Nanobody design against a GIY-YIG catalytic domain-containing protein

The target is a GIY-YIG catalytic domain-containing protein from Oxalobacteraceae.

Target sequence: MKQANSRKAELKAAYKLSPPPAGVVVIRHIGSGRALIEASRNPEGLLNRHRFQLGFGQHRYAALQADWRRDGAAAFDCAVVETLEPSSDPAVDAEAELAALLARHLQGCARGAANSYL

Starting nanobody, numbered sequentially along its chain: QVQLVESGGGSVQAGGSLRLSCAASGQTLSDLIVGWFRQAPGKEREGVAALASSLGLIYYADSVKGRFTVSLDNAKNTVYLQMNSLKPEDTALYYCAAKSLEGMGEAGLSAWQYWGQGTQVTVSA

Backbone model:
């Protein structure tokens, strides 16, 4: 379609070049509180990937897939729960900051715990 | 309203290749989630591959990963399933299906809004 407004196309390109903040996502089963907690440089994209896989019916975490199939997508809270603040300080290691952010969120929901899908 | 027409099925010997096509009219496939499903005699219909091209998302069932490839030709509004290293257990009626992006998380066959009529793939030992 070549009818797109040139200004609209420029705005879309500028928007795409604006990097989304890195952050932590949660997929939480509302009824049980069981959760999948992960960090990403593109947290909205990660949530889309999870929803896509769960909708297809073959997510890698079998317990999450089973709960999703039984209770439906509306039974889950899928959100970006925290993002990193941008920093102009060259001494700030963004990868380390993201790992520390994830570690704080995992303190209440450790890998292998009954309230975790990891 | 979307109409889907599959083609490219046929008979091949094990180890062979086929390329299935799913041509769409009524809506642009790049705006939808497109899936390939198959149903062998006496079995339930199962998902094979899916593509949400606008989001850069592709998925393959474990049984076909590494052997099948899904792709989209925007100009022809056509999705392909390239099937390599075919096995007798790949014998099935293959269906193309589509659904809206808003339905991305909805599971189950009933979540898929549009279906083709199917194309038969037969793989002999």
């Amino acid at each position: 379609m070549k009818q797109a407004n040139s200004r609209k196309a420029e705005l879309k390109a500028a928007y795409k070049l604006s990097p989304p903040p890195a952050g932590v996502v949660v997929i939480r089963h509302i009824g049980s509180g069981r959760a999948l907690i992960e960090a990403s440089r593109n947290p909205e994209g990660l949530l889309n990937r999870h929803r896509f896989q769960l909708g297809f019916g073959q997510h890698r975490y079998a317990a999450l897939q089973a709960d999703w199939r039984r209770d439906g997508a509306a039974a889950f809270d899928c959100a970006v729960v925290e993002t990193l603040e941008p920093s102009s300080d060259p001494a700030v290691d963004a990868e380390a900051e993201l790992a520390a952010l994830l570690a704080r969120h995992l303190q209440g929901c450790a890998r292998g715990a009954a309230n975790s899908y990891l | 309203q979307v109409q889907l027409v599959e083609s490219g099925g046929g008979s091949v010997q094990a180890g062979g290749s086929l390329r299935l096509s799913c041509a769409a009219s009524g809506q642009t496939l790049s705006d939808l989630i497109v899936g390939w499903f198959r149903q062998a005699p006496g079995k339930e219909r199962e998902g094979v591959a899916a593509l949400a091209s606008s989001l850069g998302l592709i998925y393959y069932a474990d049984s076909v990963k590494g052997r099948f490839t899904v792709s989209l030709d925007n100009a022809k509004n056509t999705v392909y399933l390239q099937m390599n290293s075919l096995k007798p257990e790949d014998t099935a009626l293959y269906y193309c299906a589509a659904k809206s992006l808003e339905g991305m998380g909805e599971a189950g066959l009933s979540a898929w809004q549009y279906w083709g009529q199917g194309t038969q793939v037969t793989v002999s030992a």

All structures and binding effects described here are computed predictions, not measurements.

Step 1. What does A50I/L57E do to the starting binder? Result: It ranks far lower, and the starting design is kept. In CDR2, binder A50 rests against target F52 and F56, and binder L57 against target N48, R49 and F52, all helical residues. The variant cannot be placed reliably on the target, so its contacts are unknown. Isoleucine may crowd the aromatic rings, or glutamate may put a charge where a nonpolar group fits better.

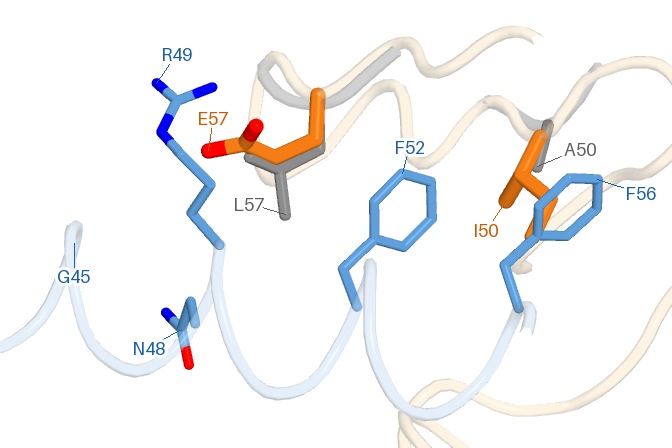
A50I/L57E laid onto the earlier pose near target N48, R49, F52 and F56, with old side chains gray, new ones orange and target residues blue. In every panel, a dashed line is a polar contact in that particular model; the text counts only contacts that most of the models share.

Step 2. How does Y59L/K99N fare? Result: Predicted affinity is far lower, and both mutations are dropped. Binder Y59 in CDR2 lies against target F52, Q53, F56 and Q58 and hydrogen-bonds to the Q58 backbone, while binder K99 in CDR3 only grazes target G55. No dependable model of the new complex emerges. Losing the tyrosine's contacts could matter, but so could an effect of K99N on the shape of CDR3.

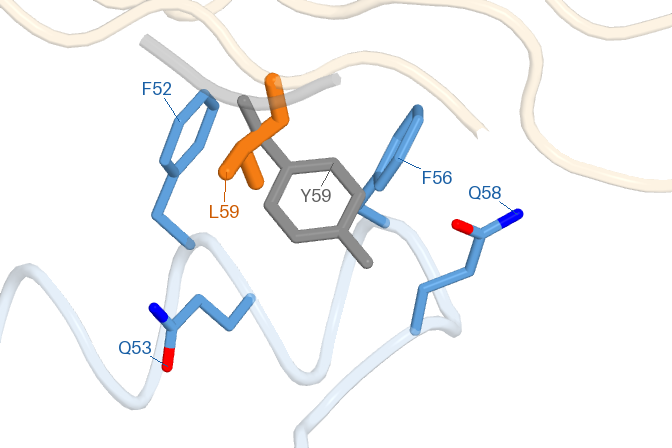
Y59L beside target F52, Q53, F56 and Q58.

Step 3. What follows from M104I/A107P in CDR3? Result: This is a better predicted binder and becomes the best design so far. Binder I104 keeps methionine's contacts with target R51 and F52, though not N48. Binder P107 exchanges alanine's contact with target G55 for W68 and R69. Setting a proline ring against tryptophan may help, as may the lower flexibility of both new residues, but their contributions cannot be separated.

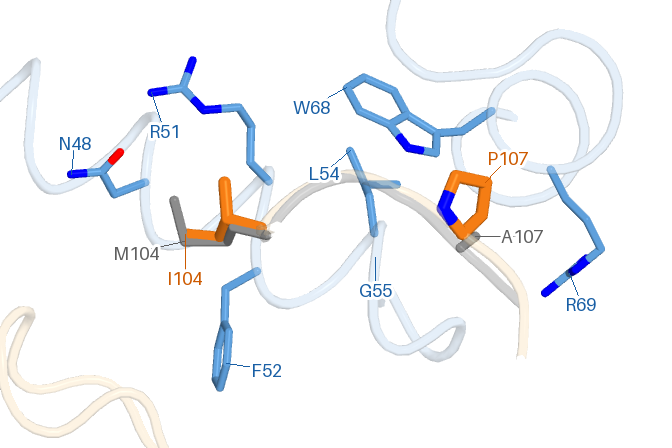
M104I/A107P with target N48, R51, F52, G55, W68 and R69.

Step 4. How does L57A/Y59W in CDR2 compare with the best design so far? Result: It ranks far lower and is set aside. Binder A57 still meets target F52 but no longer reaches N48 or R49. Binder W59 covers the same residues as tyrosine without the hydrogen bond to target Q58, and binder A50 loses contact with target F52. The larger ring apparently cannot make up for thinner coverage of the helix.

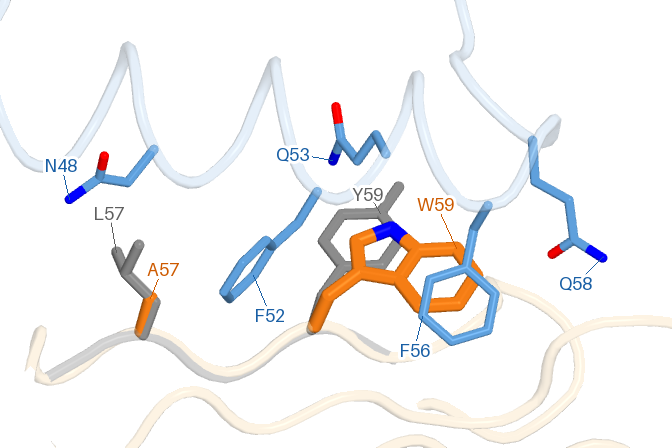
L57A/Y59W near target N48, F52, Q53, F56 and Q58, with the old binder laid onto the new pose.

Step 5. What is the effect of Y59W/G105Y? Result: The pair is predicted to be very damaging and is not kept. Beforehand, binder Y59 hydrogen-bonds to the target Q58 backbone, and the backbone of binder G105 in CDR3 to target W68. The variant has no trustworthy placement. Tryptophan lacks tyrosine's hydroxyl, and a ring at binder position 105 may obstruct the loop's close approach.

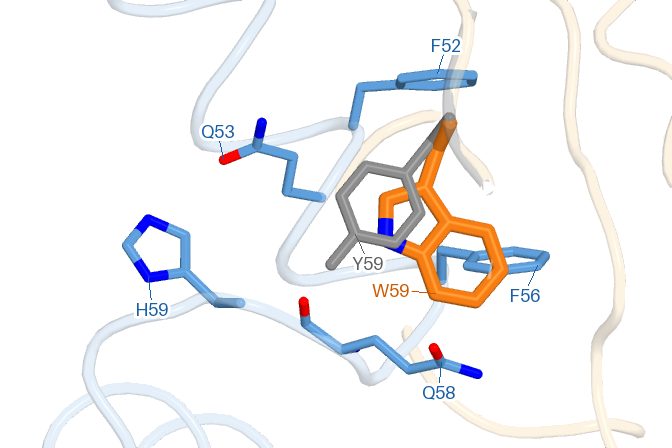
Y59W laid onto the earlier pose, beside target F52, Q53, F56 and Q58.

Step 6. Where does A52F/I104M rank? Result: It ranks lower, so binder A52 and I104 stay. The new CDR2 phenylalanine touches target F52, as alanine does, and the restored methionine touches target R51 and F52, as isoleucine does. With the partners unchanged, the contacts do not explain the decline. Returning to methionine may undo part of the gain in step 3.

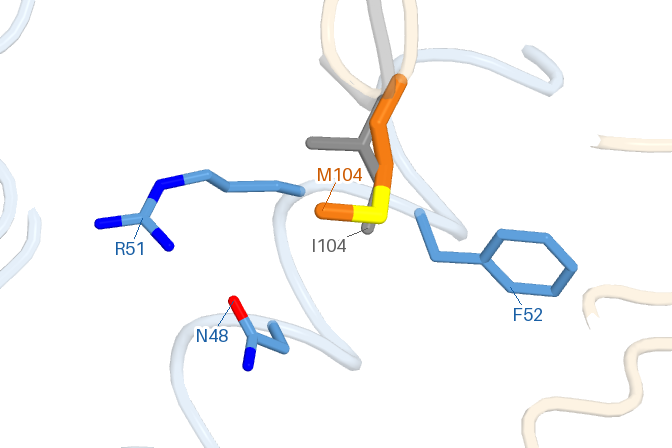
I104M with target N48, R51 and F52.

Step 7. What happens with A50G/G105F? Result: A far poorer predicted binder results, and it is discarded. Without its methyl group, binder position 50 only brushes target F52 and F56. Binder F105 loses glycine's backbone bond to target W68 and instead meets R7, L11 and R51. Elsewhere, binder E46, G47 and I104 pick up target Q58, F56 and L11, respectively, while binder Y59 stops packing against target Q58 and binder P107 leaves target R69. Such scattered changes suggest a shift into a less favorable pose.

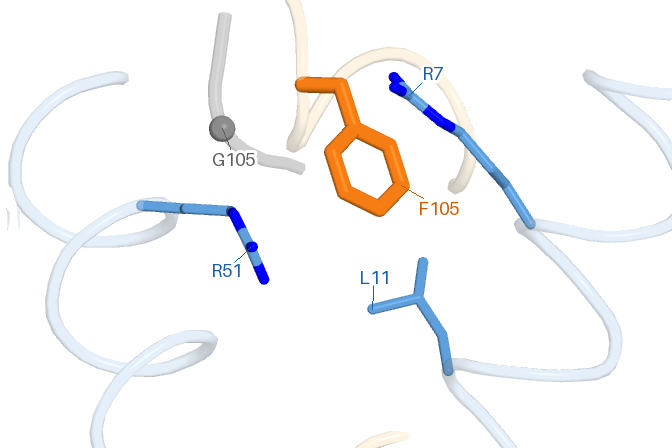
G105F near target R7, L11 and R51, with the old binder laid onto the new pose.

Step 8. How does the design respond to A52L/P107L? Result: Its predicted affinity is much lower, and neither mutation is carried forward. Binder L52 still contacts target F52, while binder L107 sits against target F52, G55 and F56, away from proline's partners W68 and R69. Binder L55 replaces L57 against target N48, and binder Y59 gains a hydrogen bond to target Q53 but loses packing against Q58. Added bulk around target F52 may displace the binder.

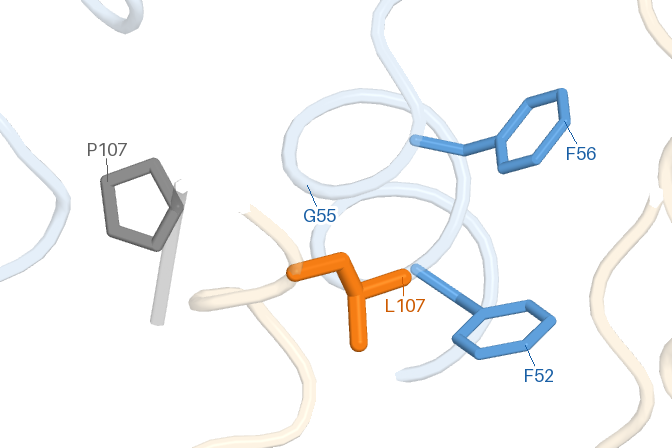
P107L near target F52, G55 and F56, with the old binder laid onto the new pose.

Step 9. What does G103K/P107A change in CDR3? Result: The pair is predicted to be tolerated, ranking about the same, and the best design so far stands. Binder position 103 makes no lasting target contact as glycine or lysine. Binder A107 gives up proline's packing against target W68 and R69 and only skims L54, G55 and W68. Proline therefore seems dispensable, unless the lysine offsets its loss.

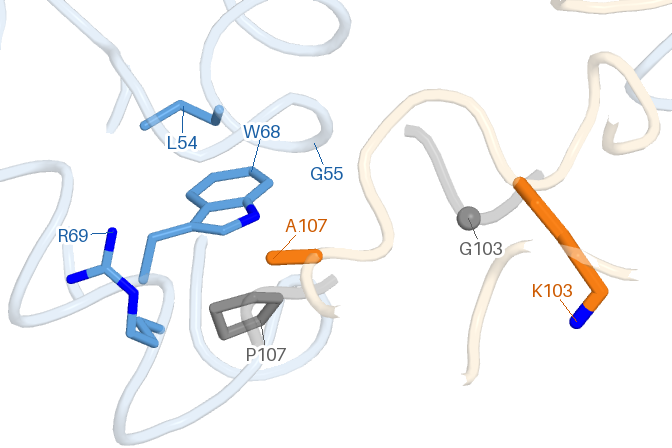
G103K/P107A with target L54, G55, W68 and R69.

Step 10. How does L57Y/I58P in CDR2 turn out? Result: It is predicted to be very harmful and is dropped. Binder Y57 retains target R49 but loses leucine's contacts with N48 and F52. Binder I58 lightly touches target F52, whereas P58 has no steady partner. The tyrosine may fit the helix poorly, and proline, with its restricted backbone and missing amide hydrogen, may distort this stretch.

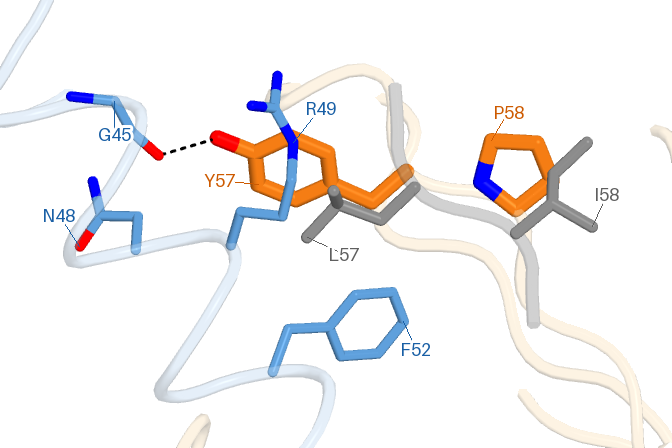
L57Y/I58P beside target G45, N48, R49 and F52.

Step 11. What comes of A50I/E106T? Result: The variant ranks far below the best design so far and is not kept. Binder A50 sits against target F52 and F56, while binder E106 in CDR3 has only a glancing contact with target G55. The new pose is too uncertain to interpret. A50I also accompanies this outcome in step 1, which suggests crowding by isoleucine, although neither step isolates it.

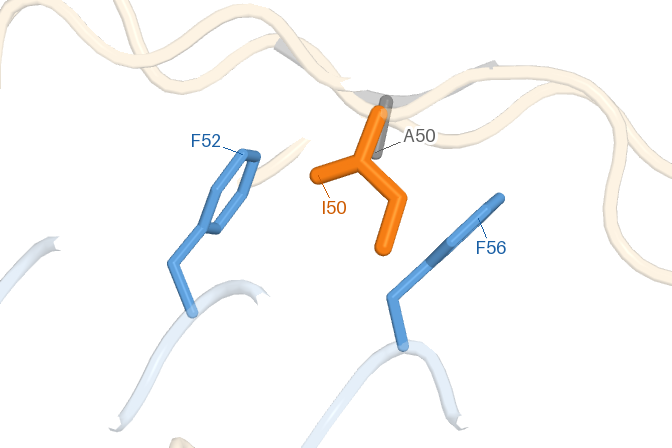
A50I laid onto the earlier pose, next to target F52 and F56.

Step 12. What do the glycines of Y59G/S100G do? Result: Predicted affinity is higher, making this the best design so far. Binder G59 loses tyrosine's broad packing and its hydrogen bond to target Q58, retaining only faint contact with F52 and F56. Binder position 100 in CDR3 has no persistent contact before or after. The contacts do not explain the gain, though extra backbone freedom might let the loops settle better.

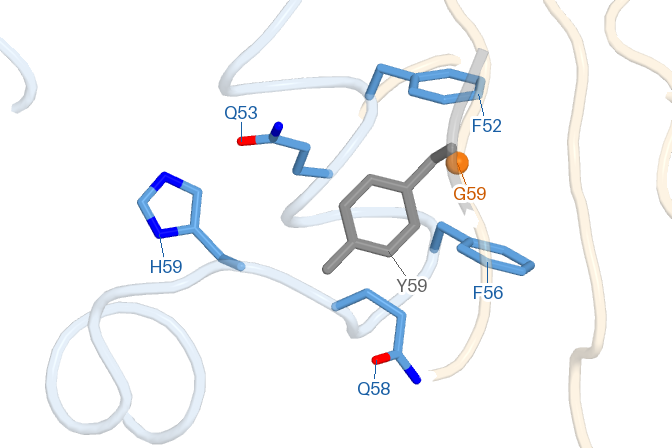
Y59G with target F52, Q53, F56 and Q58.

Step 13. How does L57I/G105N compare? Result: It is a poorer predicted binder, so L57 and G105 remain. Binder I57 meets target N48, R49 and F52 just as leucine does. Binder N105 preserves the backbone bond to target W68 and adds packing against R51, W68 and A73. The binder G47 backbone gains a bond to target Q58, but binder I104 loses target R51. Asparagine may intrude on its neighbor, or isoleucine's branching may fit less well.

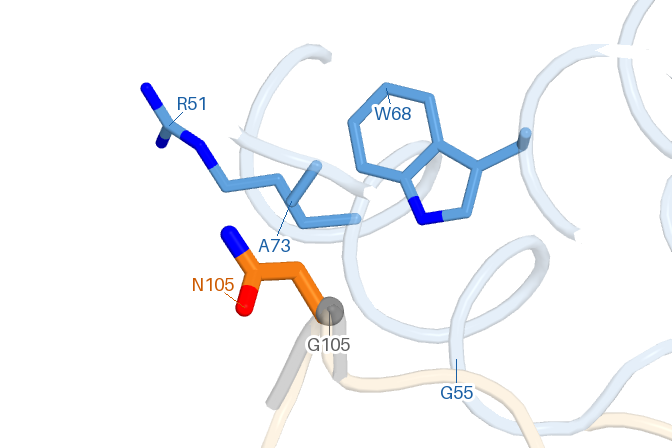
G105N among target R51, G55, W68 and A73.

Step 14. What is the outcome of G59L/G108T? Result: The pair is predicted to be harmless, ranking about level, and is not adopted. Unlike glycine, binder L59 fits against target F52, Q53, F56 and Q58, and binder F37 and W112 gain contact with target F56. In CDR3, binder T108 loses glycine's slight touch on target G55. The added packing brings no evident net benefit. Leucine's acceptance here casts suspicion on K99N in step 2, although the surrounding sequence differs.

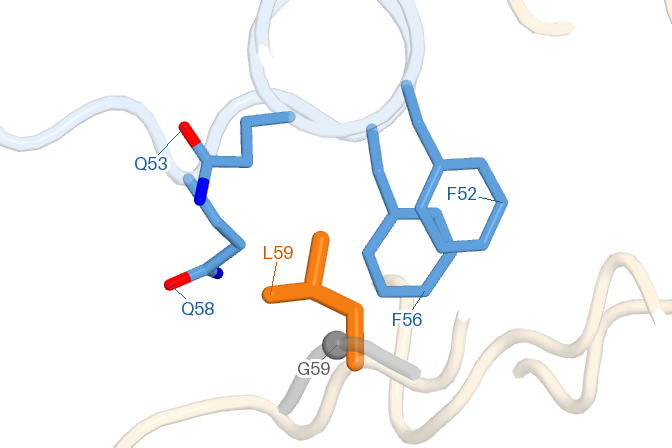
G59L beside target F52, Q53, F56 and Q58.

Step 15. Where does G59E/P107L leave the design? Result: It ranks higher, and both mutations are kept. Where glycine hardly reaches the target, binder E59 lies along target F52, Q53 and F56 and hydrogen-bonds to Q53. Binder P107 by now packs against only target W68, whereas L107 spans G55, W68 and R69. The binder Y60 backbone also gains a bond to target Q58. Glutamate may suit this spot by combining a nonpolar stem with a polar tip, though either mutation could drive the gain. The loss in step 8 may thus reflect A52L or the different context.

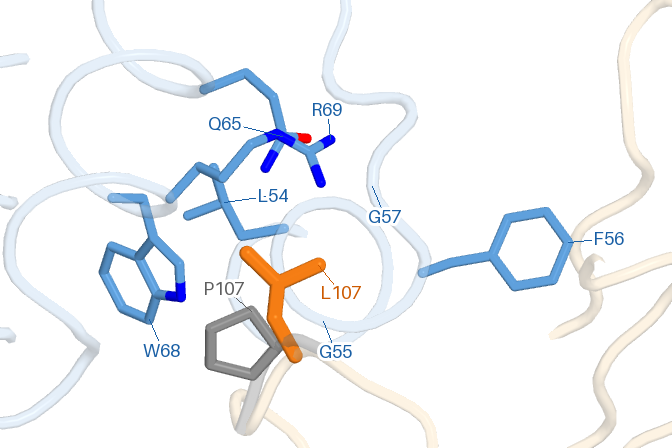
P107L with target L54, G55, F56, W68 and R69.

The best design overall comes from step 15. It carries Y59E/S100G/M104I/A107L relative to the start, ranks far higher, and has a confidently modelled interface.

Final sequence: QVQLVESGGGSVQAGGSLRLSCAASGQTLSDLIVGWFRQAPGKEREGVAALASSLGLIEYADSVKGRFTVSLDNAKNTVYLQMNSLKPEDTALYYCAAKGLEGIGELGLSAWQYWGQGTQVTVSA

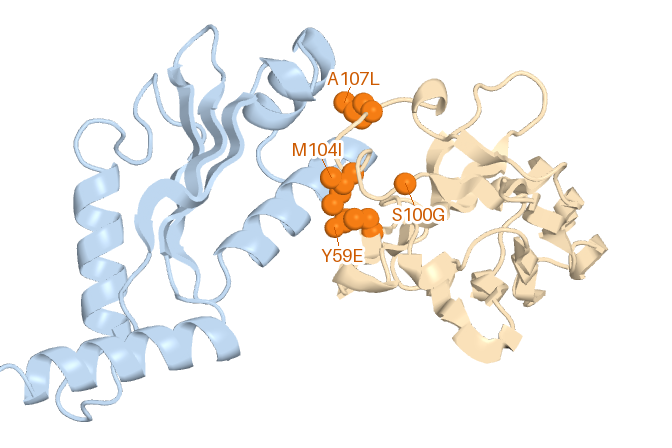
The whole final complex, with the target pale blue, the binder pale orange and side chains that differ from the start as orange spheres.

The predictions favor a binder that covers target F52 and F56 with modest nonpolar side chains and extends to target W68 and R69. In CDR2, that means alanine at binder positions 50 and 52 and leucine at 57, against target N48, R49 and F52. Binder position 59 need not be aromatic: glycine and leucine can be accommodated, and glutamate offers packing plus a hydrogen bond to target Q53. The backbones of binder framework residues Y60 and D62 bond to target Q58.

In CDR3, the predictions favor isoleucine at 104 against target N48, R51 and F52, glycine at 105 with its backbone bonded to target W68, and leucine at 107 against target G55, W68 and R69. They disfavor designs that resize binder A50, enlarge A52, replace L57 or G105, or put tryptophan at 59. Because every mutation is tested with a partner, these preferences for individual positions remain inferences.